The target is a bacterial DUF4411 family protein.

Target sequence: MKVATLVAQAQGMKTGAMEEFLKGADPWLIAKALTSGATVVTHEVRNLDAKRKFIIPNLCEQLNVPYMNTFELLHHLNARFVLP

Starting binder sequence: MEIRSEILGGSIRVDMREDDSGNTIVLTITVVQDQSGNPKILLTQDALEQLLHLITDEMIRQLERRGFEVVSKEYSKESDYHIKMRLRFRRKN

A model of the two together, with the target as the first chain:
Amino acid sequence: MKVATLVAQAQGMKTGAMEEFLKGADPWLIAKALTSGATVVTHEVRNLDAKRKFIIPNLCEQLNVPYMNTFELLHHLNARFVLP
Amino acid sequence: MEIRSEILGGSIRVDMREDDSGNTIVLTITVVQDQSGNPKILLTQDALEQLLHLITDEMIRQLERRGFEVVSKEYSKESDYHIKMRLRFRRKN
């Protein structure tokens, strides 16, 4: 999987960062977005210098996967939630 | 009472139950993202949780306008992309 390869090749990361990221569900979601052309929604903030963990926006930029945060999603959809 | 939305390639469901006295409401908000199809938008787990909290806050505001107050909030995670919030309200007198 291209996401796992990118994560495994990353340098300067904190010990265990790769294992922590790859054991979750989000690597598969990013891979799905890459192959299907979907936009990823994440609450994480871009930080190219992050070494403690893998940051979703950084990976998305490296893979050319479009992304936005939850507020941008609701704004673009003009979403409203109404009780009956 | 049920409300469904197909925003995420899955569903957002709001179940509302009122007790026999009419003084208590239990609202269950369920957010499910199904990745088996080809949805155009995919939320990470963190984003899905934030979405649930935003919906929760809006539901609380709407019921408060109707004369209720929230008395408990209970979060649960059924699986990686299946999360719930259960809210209990009582009528203000």
């Amino acid at each position: 999987m291209k996401v796992a390869t990118l994560v495994a090749q990353a340098q300067g990361m904190k010990t265990g960062a790769m294992e922590e990221f790859l054991k979750g569900a989000d690597p598969w979601l990013i891979a799905k977005a890459l192959t299907s052309g979907a936009t990823v929604v994440t609450h994480e903030v871009r930080n190219l210098d992050a070494k403690r963990k893998f940051i979703i926006p950084n990976l998305c930029e490296q893979l050319n996967v479009p992304y936005m945060n939850t507020f941008e999603l609701l704004h673009h959809l003009n979403a409203r939630f109404v009780l009956p | 009472m049920e409300i469904r939305s197909e925003i995420l390639g899955g569903s957002i469901r709001v179940d509302m139950r009122e007790d026999d006295s009419g003084n208590t409401i239990v609202l269950t908000i369920t957010v499910v993202q199904d990745q088996s199809g080809n949805p155009k938008i995919l939320l990470t787990q963190d984003a899905l949780e934030q979405l649930l909290h935003l919906i929760t806050d809006e539901m609380i505001r709407q019921l408060e306008r109707r004369g209720f107050e929230v008395v408990s909030k209970e979060y649960s995670k059924e699986s990686d992309y299946h999360i719930k919030m259960r809210l209990r309200f009582r009528r203000k007198n």

Every structure here is a model of target and binder together, and every outcome is a prediction drawn from those models, with nothing measured.

Our first trial makes two edits to the binder, K40Y and Q62F. K40 pairs backbone to backbone with target T39, while Q62, on the helix, hydrogen-bonds to the backbone of target F81 and L83. The variant scores below the starting design, which remains our working design. The model cannot place it reliably, so there are no contacts to read. Phenylalanine cannot make glutamine's hydrogen bonds, but either edit could be responsible.

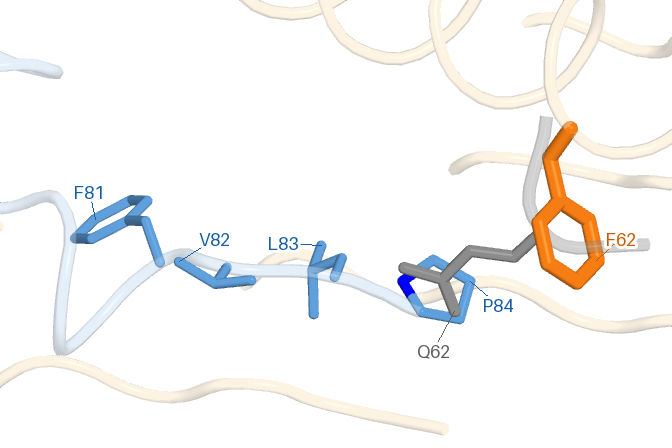
Q62F beside target F81, V82, L83 and P84, with the old side chain gray, the new one orange and the target's residues blue. These views use one predicted model apiece and draw its polar contacts as dashes; the text goes by what most predictions agree on, which may be fewer bonds.

Trial 2 combines D15E, at a strand position with no lasting target contact, and Q35L, in a loop whose backbone bonds to target K32. The predicted binding hardly moves, and we keep neither edit. E15 stays out of contact, and L35 retains the bond, which needs no particular side chain.

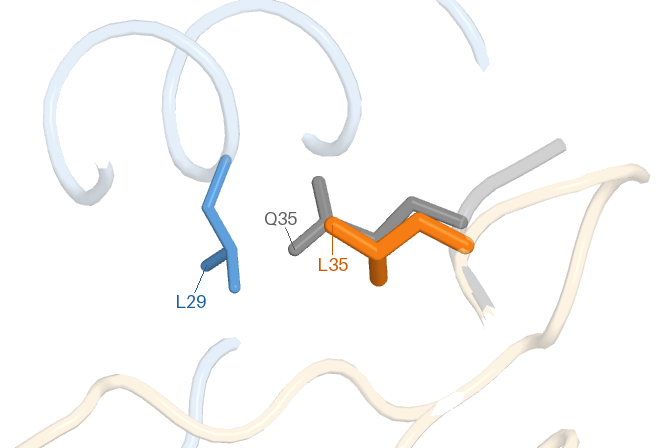
Q35L near target L29.

Next come M16Q, Q50H and S76T. Of the old residues, only Q50 engages the target, resting against its H43 and T70. This version is expected to be a stronger binder and becomes the working design. H50 hydrogen-bonds to both of those residues and also reaches target F71. Q16 grazes target L83 and P84, and T76 stays clear. A ring that can both pack and hydrogen-bond plausibly suits this partly polar patch, though the three edits share the credit.

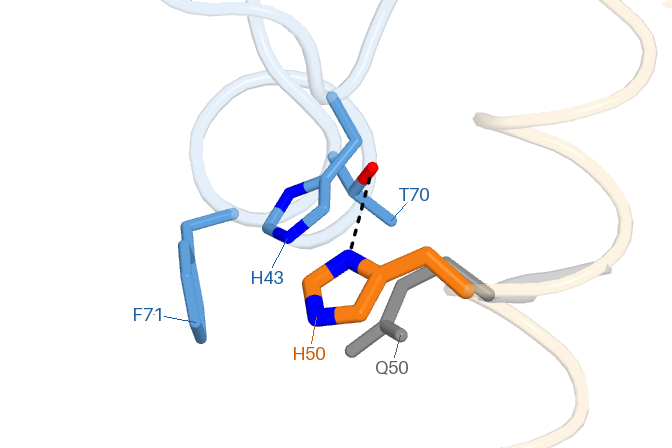
Q50H with target H43, T70 and F71.

Trial 4 makes E2S, D15E and E18R, all at positions without steady target contacts. It scores level with the working design and is set aside. The new side chains find no partners either, and contacts elsewhere around the target's tail, F81 to P84, merely shuffle.

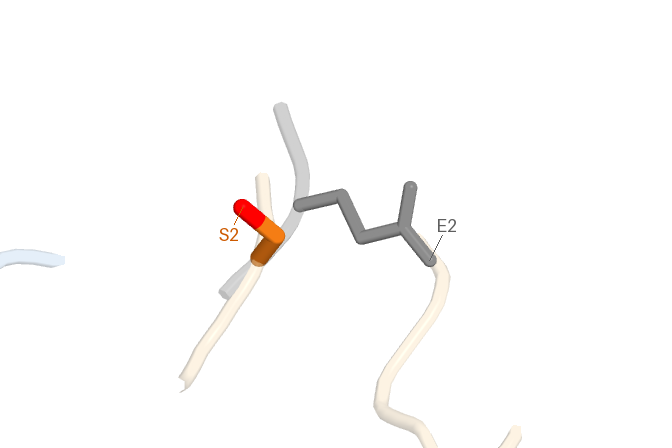
E2S, with no target residue close enough to be drawn.

In trial 5, Q35L returns alongside D19Q. Binder Q35 offers its backbone bond to target K32, and D19 has no regular contact. By the model, the result is more likely to bind, so both edits are carried forward. L35 now also lies against target W28 and L29, a natural setting for leucine, while Q19 stays off the interface. Since Q35L brought no gain in trial 2, the benefit may depend on its surroundings or on removing the charge at binder position 19.

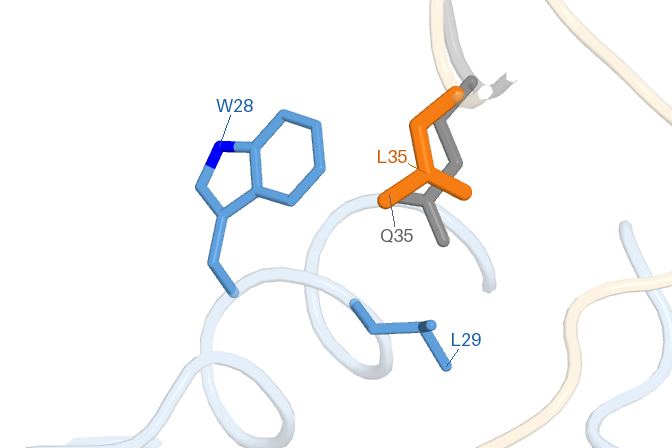
Q35L with target W28 and L29.

Now we try E18H, K40V and Q45R. In the working design, E18 touches target P84, K40 pairs with target T39, and the backbone of Q45 bonds to target D26. The combination is computed to be unfavorable, and we drop it. All three contacts survive, so they do not explain the loss.

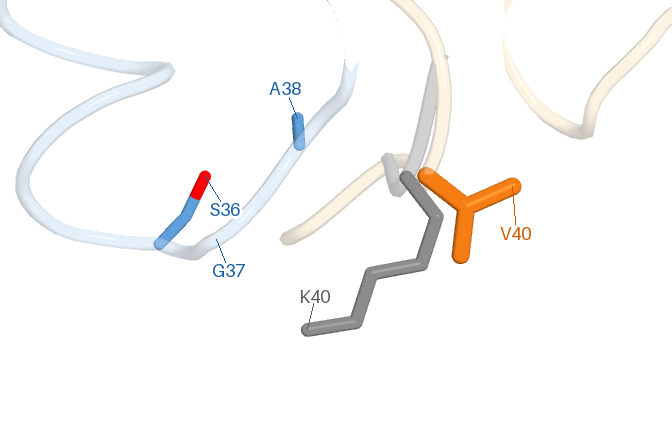
K40V near target S36, G37 and A38.

Trial 7 edits two loops with E6D and P39F. E6 brushes target R80 and F81, and P39 brushes target K32, S36 and A38. The variant scores far below the working design. D6 loses touch, and F39 only skims target A38. Proline's rigidity may shape the loop leading into the binder's pairing strand, although this trial cannot separate the two edits.

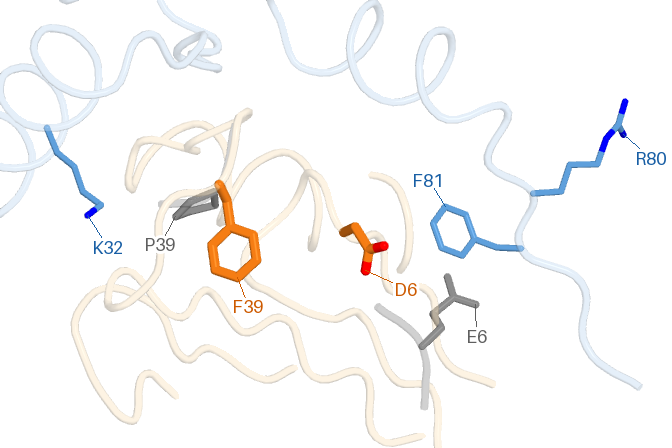
P39F and E6D with target K32, R80 and F81.

Trial 8 replaces two isoleucines, through I25T and I55V. I25 has no settled target contact, whereas I55 leans on target F81. The change is computed to be about neutral, and the working design stays. T25 remains apart, and V55 still meets F81, so a slightly smaller hydrophobic side chain seems adequate.

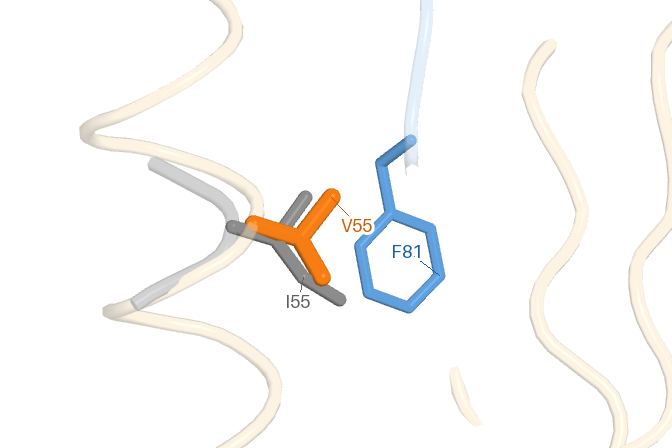
I55V beside target F81.

Trial 9 pairs I55V, again facing target F81, with H50Q, where histidine contacts target H43, T70 and F71. We get a design expected to be a weaker binder. V55 holds its contact, but Q50 gives up F71 and the hydrogen bond to T70. Given trial 8, suspicion falls on the lost histidine.

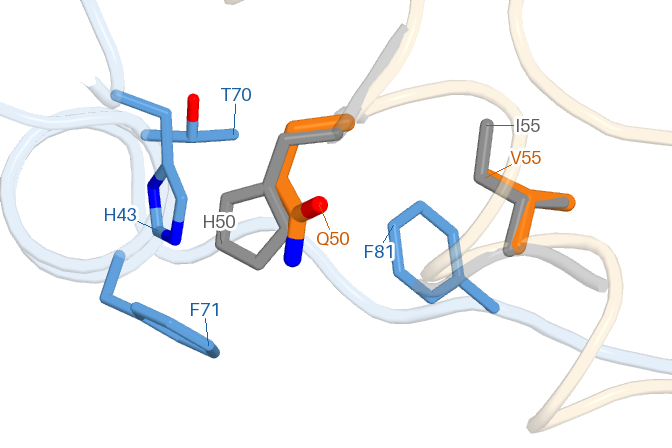
H50Q and I55V with target H43, T70, F71 and F81.

Then come Q16M, H50P and N93S. Q16 by now bonds to the backbone of target V82 and touches P84, H50 occupies its usual patch, and N93 is out of contact. The model finds this variant much less likely to bind. M16 trades its hydrogen bond for packing on target F81, P50 retains only target H43, and S93 touches nothing. Lost hydrogen bonds and a proline in the helix are both plausible causes.

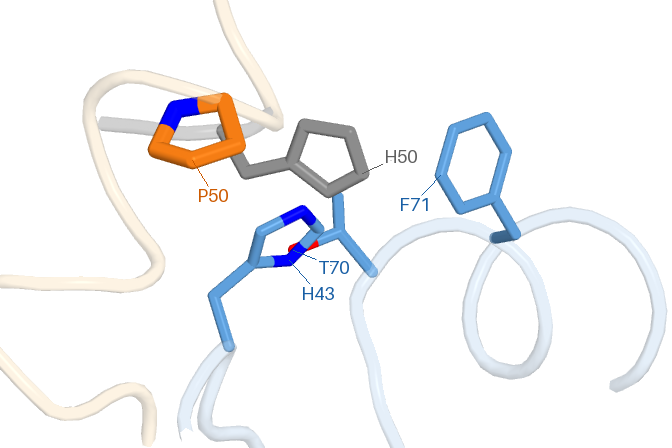
H50P with target H43, T70 and F71.

Trial 11 joins E2S to H50Q and I55V. E2 now rests on target P84, H50 on target H43, T70 and F71, and I55 on target F81. The set scores about even with the working design and is not adopted. S2 and V55 keep their contacts, while Q50 sheds the same ones as before. Only E2S distinguishes this from trial 9, so it may offset the loss, though the contacts do not show how.

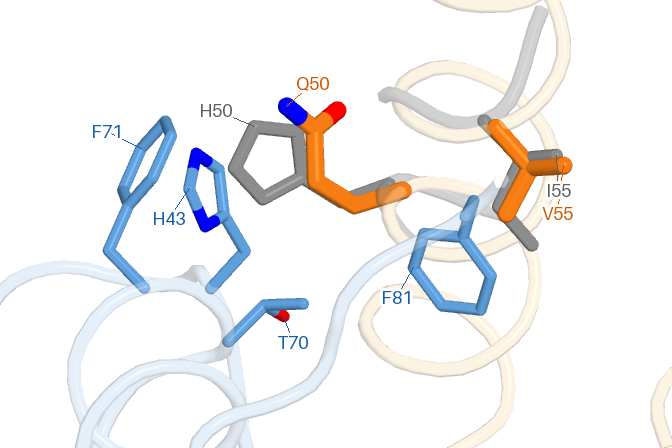
H50Q and I55V among target H43, T70, F71 and F81.

In trial 12 we make E18K, L27A and Q62I. E18 and L27 both touch target P84, and Q62 bonds to the backbone of target F81 and L83. These edits are computed to be strongly unfavorable. K18 and A27 lose contact, and I62 packs against L83 without either hydrogen bond. The likely cause is a looser hold on the target's tail at several points.

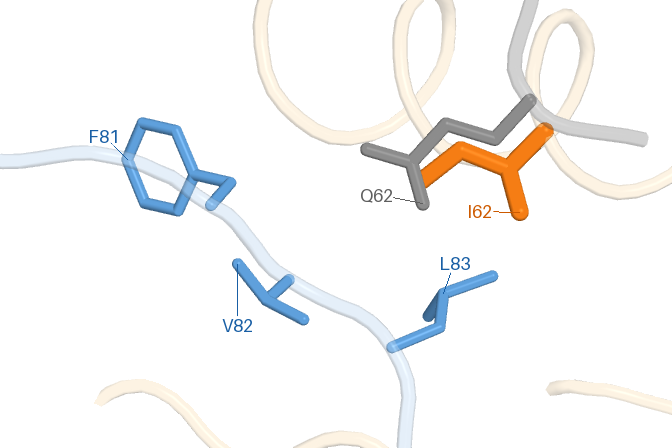
Q62I with target F81, V82 and L83.

Trial 13 brings P39Q, T44I and L54A. P39 lightly meets target K32, S36 and A38, and L54 packs against target F71. T44 sits among target D26, T42 and I56, bonding to target V41 through both backbone and side chain. A much weaker binder is expected. Q39 makes only glancing contact, and A54 falls short of F71. I44 touches more residues, adding target L29 and V40, but lacks the hydroxyl that bonded to V41. The extra packing apparently cannot cover the combined losses.

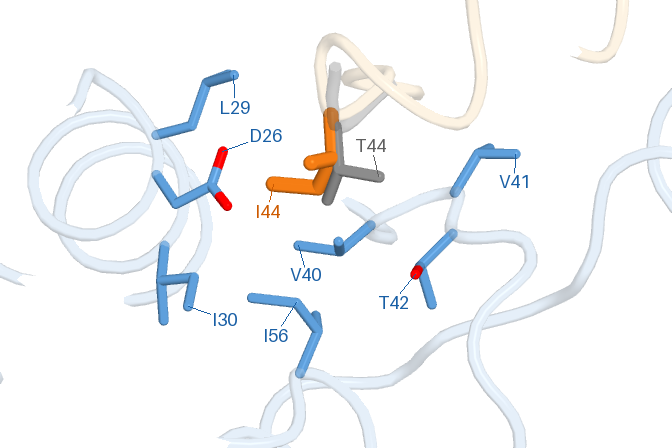
T44I with target D26, L29, V40, V41, T42 and I56.

Trial 14 makes E2S, E18R and S79G. Both glutamates touch target P84, and S79 has no steady partner. The variant scores above the working design and takes its place. S2 and G79 are out of contact, while R18 packs on P84 and hydrogen-bonds to its backbone. Arginine's long, hydrogen-donating side chain may suit this chain end. Still, E2S and E18R brought no gain in trial 4, so context or S79G may matter.

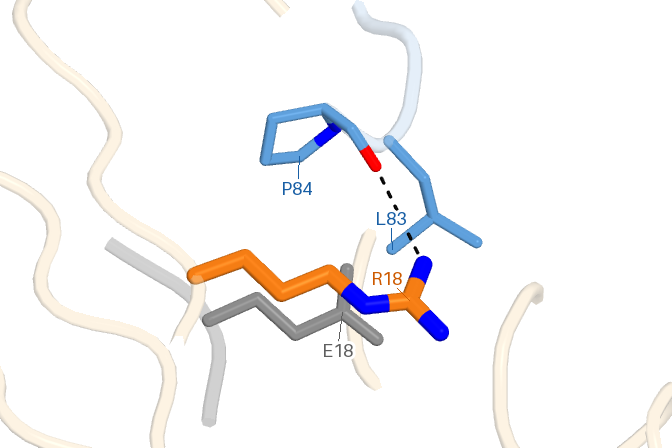
E18R with target L83 and P84.

Next are L27A, P39A and K40R. L27 touches target P84, P39 now rests on target K32, and K40 pairs with target T39. This design is less likely to bind, by the model. R40 preserves the pairing, but A27 loses P84 and A39 only grazes target A38. Less packing, and perhaps a more flexible loop, could account for the decline.

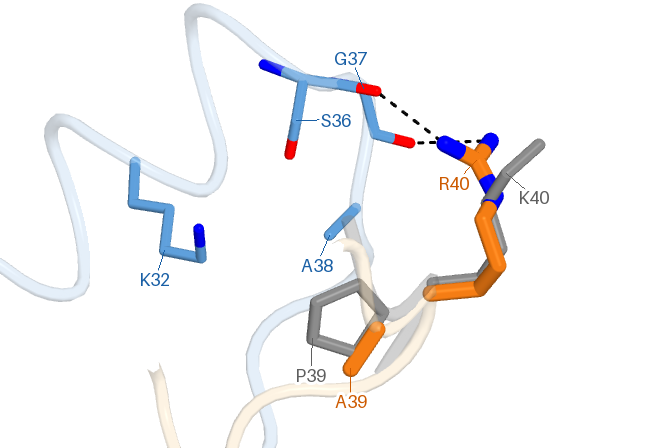
K40R and P39A near target K32, S36, G37 and A38.

Trial 16 tests I41E, I55L and Q62R. I41 packs against target L73, I55 against target F81, and Q62 bonds to the backbone of F81 and L83. Together they score below the working design. E41 gains a hydrogen bond to target H76 but places a charge beside the hydrophobic target residues V41 and L73, which may be costly. L55 keeps F81, and R62 retains only the F81 bond of the original two.

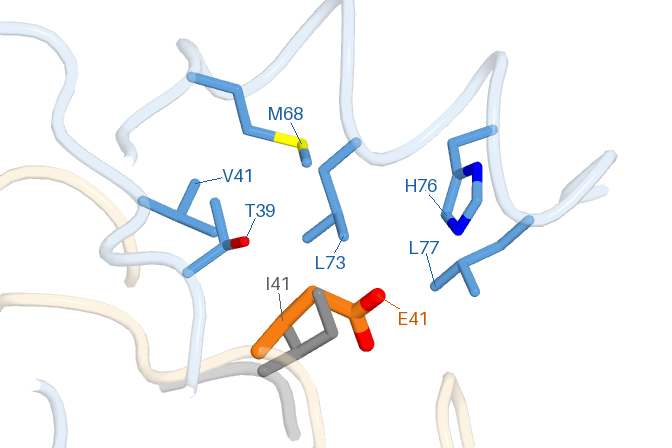
I41E with target T39, V41, L73 and H76.

In trial 17 the edits are Q16E and N38V. Q16 bonds to the backbone of target V82 and touches P84, while N38 skims target K32 and S36. The pair is computed to be very unfavorable. E16 loses the bond, V38 just brushes target S36, and binder R18 and L27 no longer pack on P84. Charged glutamate cannot donate a hydrogen bond as glutamine does, which may unsettle the tail, although N38V could contribute.

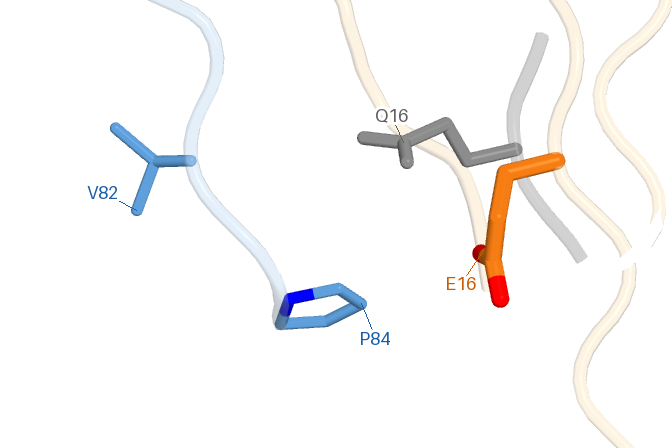
Q16E with target V82 and P84.

Trial 18 combines R18P, L43F and H50Q. R18 holds target P84, L43 packs against target V41 and L73, and H50 bonds to target H43 and T70. The model rates this variant far less likely to bind. F43 keeps the same neighbors, but P18 and Q50 lose their predecessors' hydrogen bonds, and Q50 misses target F71. Those losses, along with a proline in a strand, probably add up.

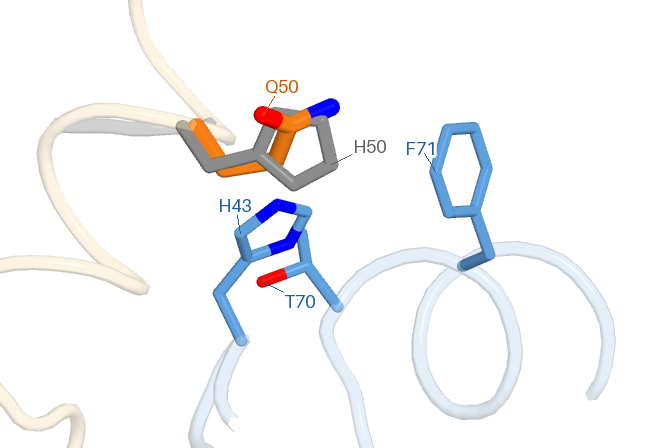
H50Q with target H43, T70 and F71.

The best design overall is the one from trial 14. It carries E2S, M16Q, E18R, D19Q, Q35L, Q50H, S76T and S79G, has a confidently modeled interface, and scores far above the start.

Final binder sequence: MSIRSEILGGSIRVDQRRQDSGNTIVLTITVVQDLSGNPKILLTQDALEHLLHLITDEMIRQLERRGFEVVSKEYTKEGDYHIKMRLRFRRKN

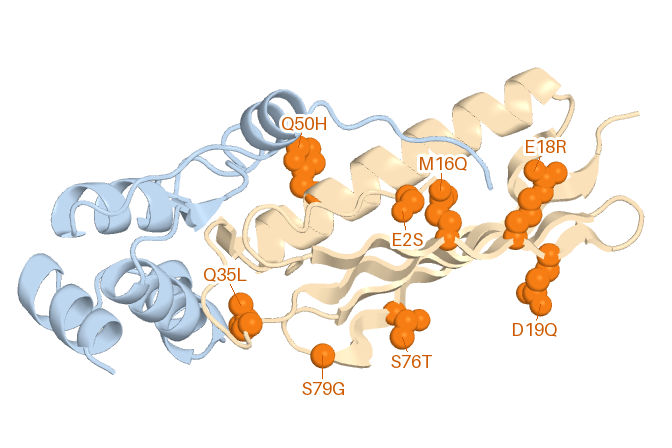
The whole final complex, with the target pale blue, the binder pale orange and the side chains that differ from the start as orange spheres.

So what does this target want? The predictions favor a binder whose residues 40 to 44 pair with the target strand at T39 and V41. Hydrophobic binder residues I41, L42 and L43 cover target L29, A33, V41 and L73, while T44 supplies a hydroxyl. Nearby, binder L35 and Y81 meet target L29, and P39 precedes the strand. On the binder's helix, the predictions favor histidine at 50 for target H43, T70 and F71, followed by hydrophobic side chains at 51, 54, 55, 59 and 63 for target F71, L74, F81 and L83. For the backbone of the target's tail, they favor hydrogen-bond donors, namely binder Q16, R18 and Q62, with L27 packing on target P84.

Designs fare worse in the model when they replace binder P39 or Q62, remove the donor at 16, shrink L27 or L54 to alanine, put a charge at 41, or place proline at 18 or 50. Those edits all came in combinations, so each warning is an inference.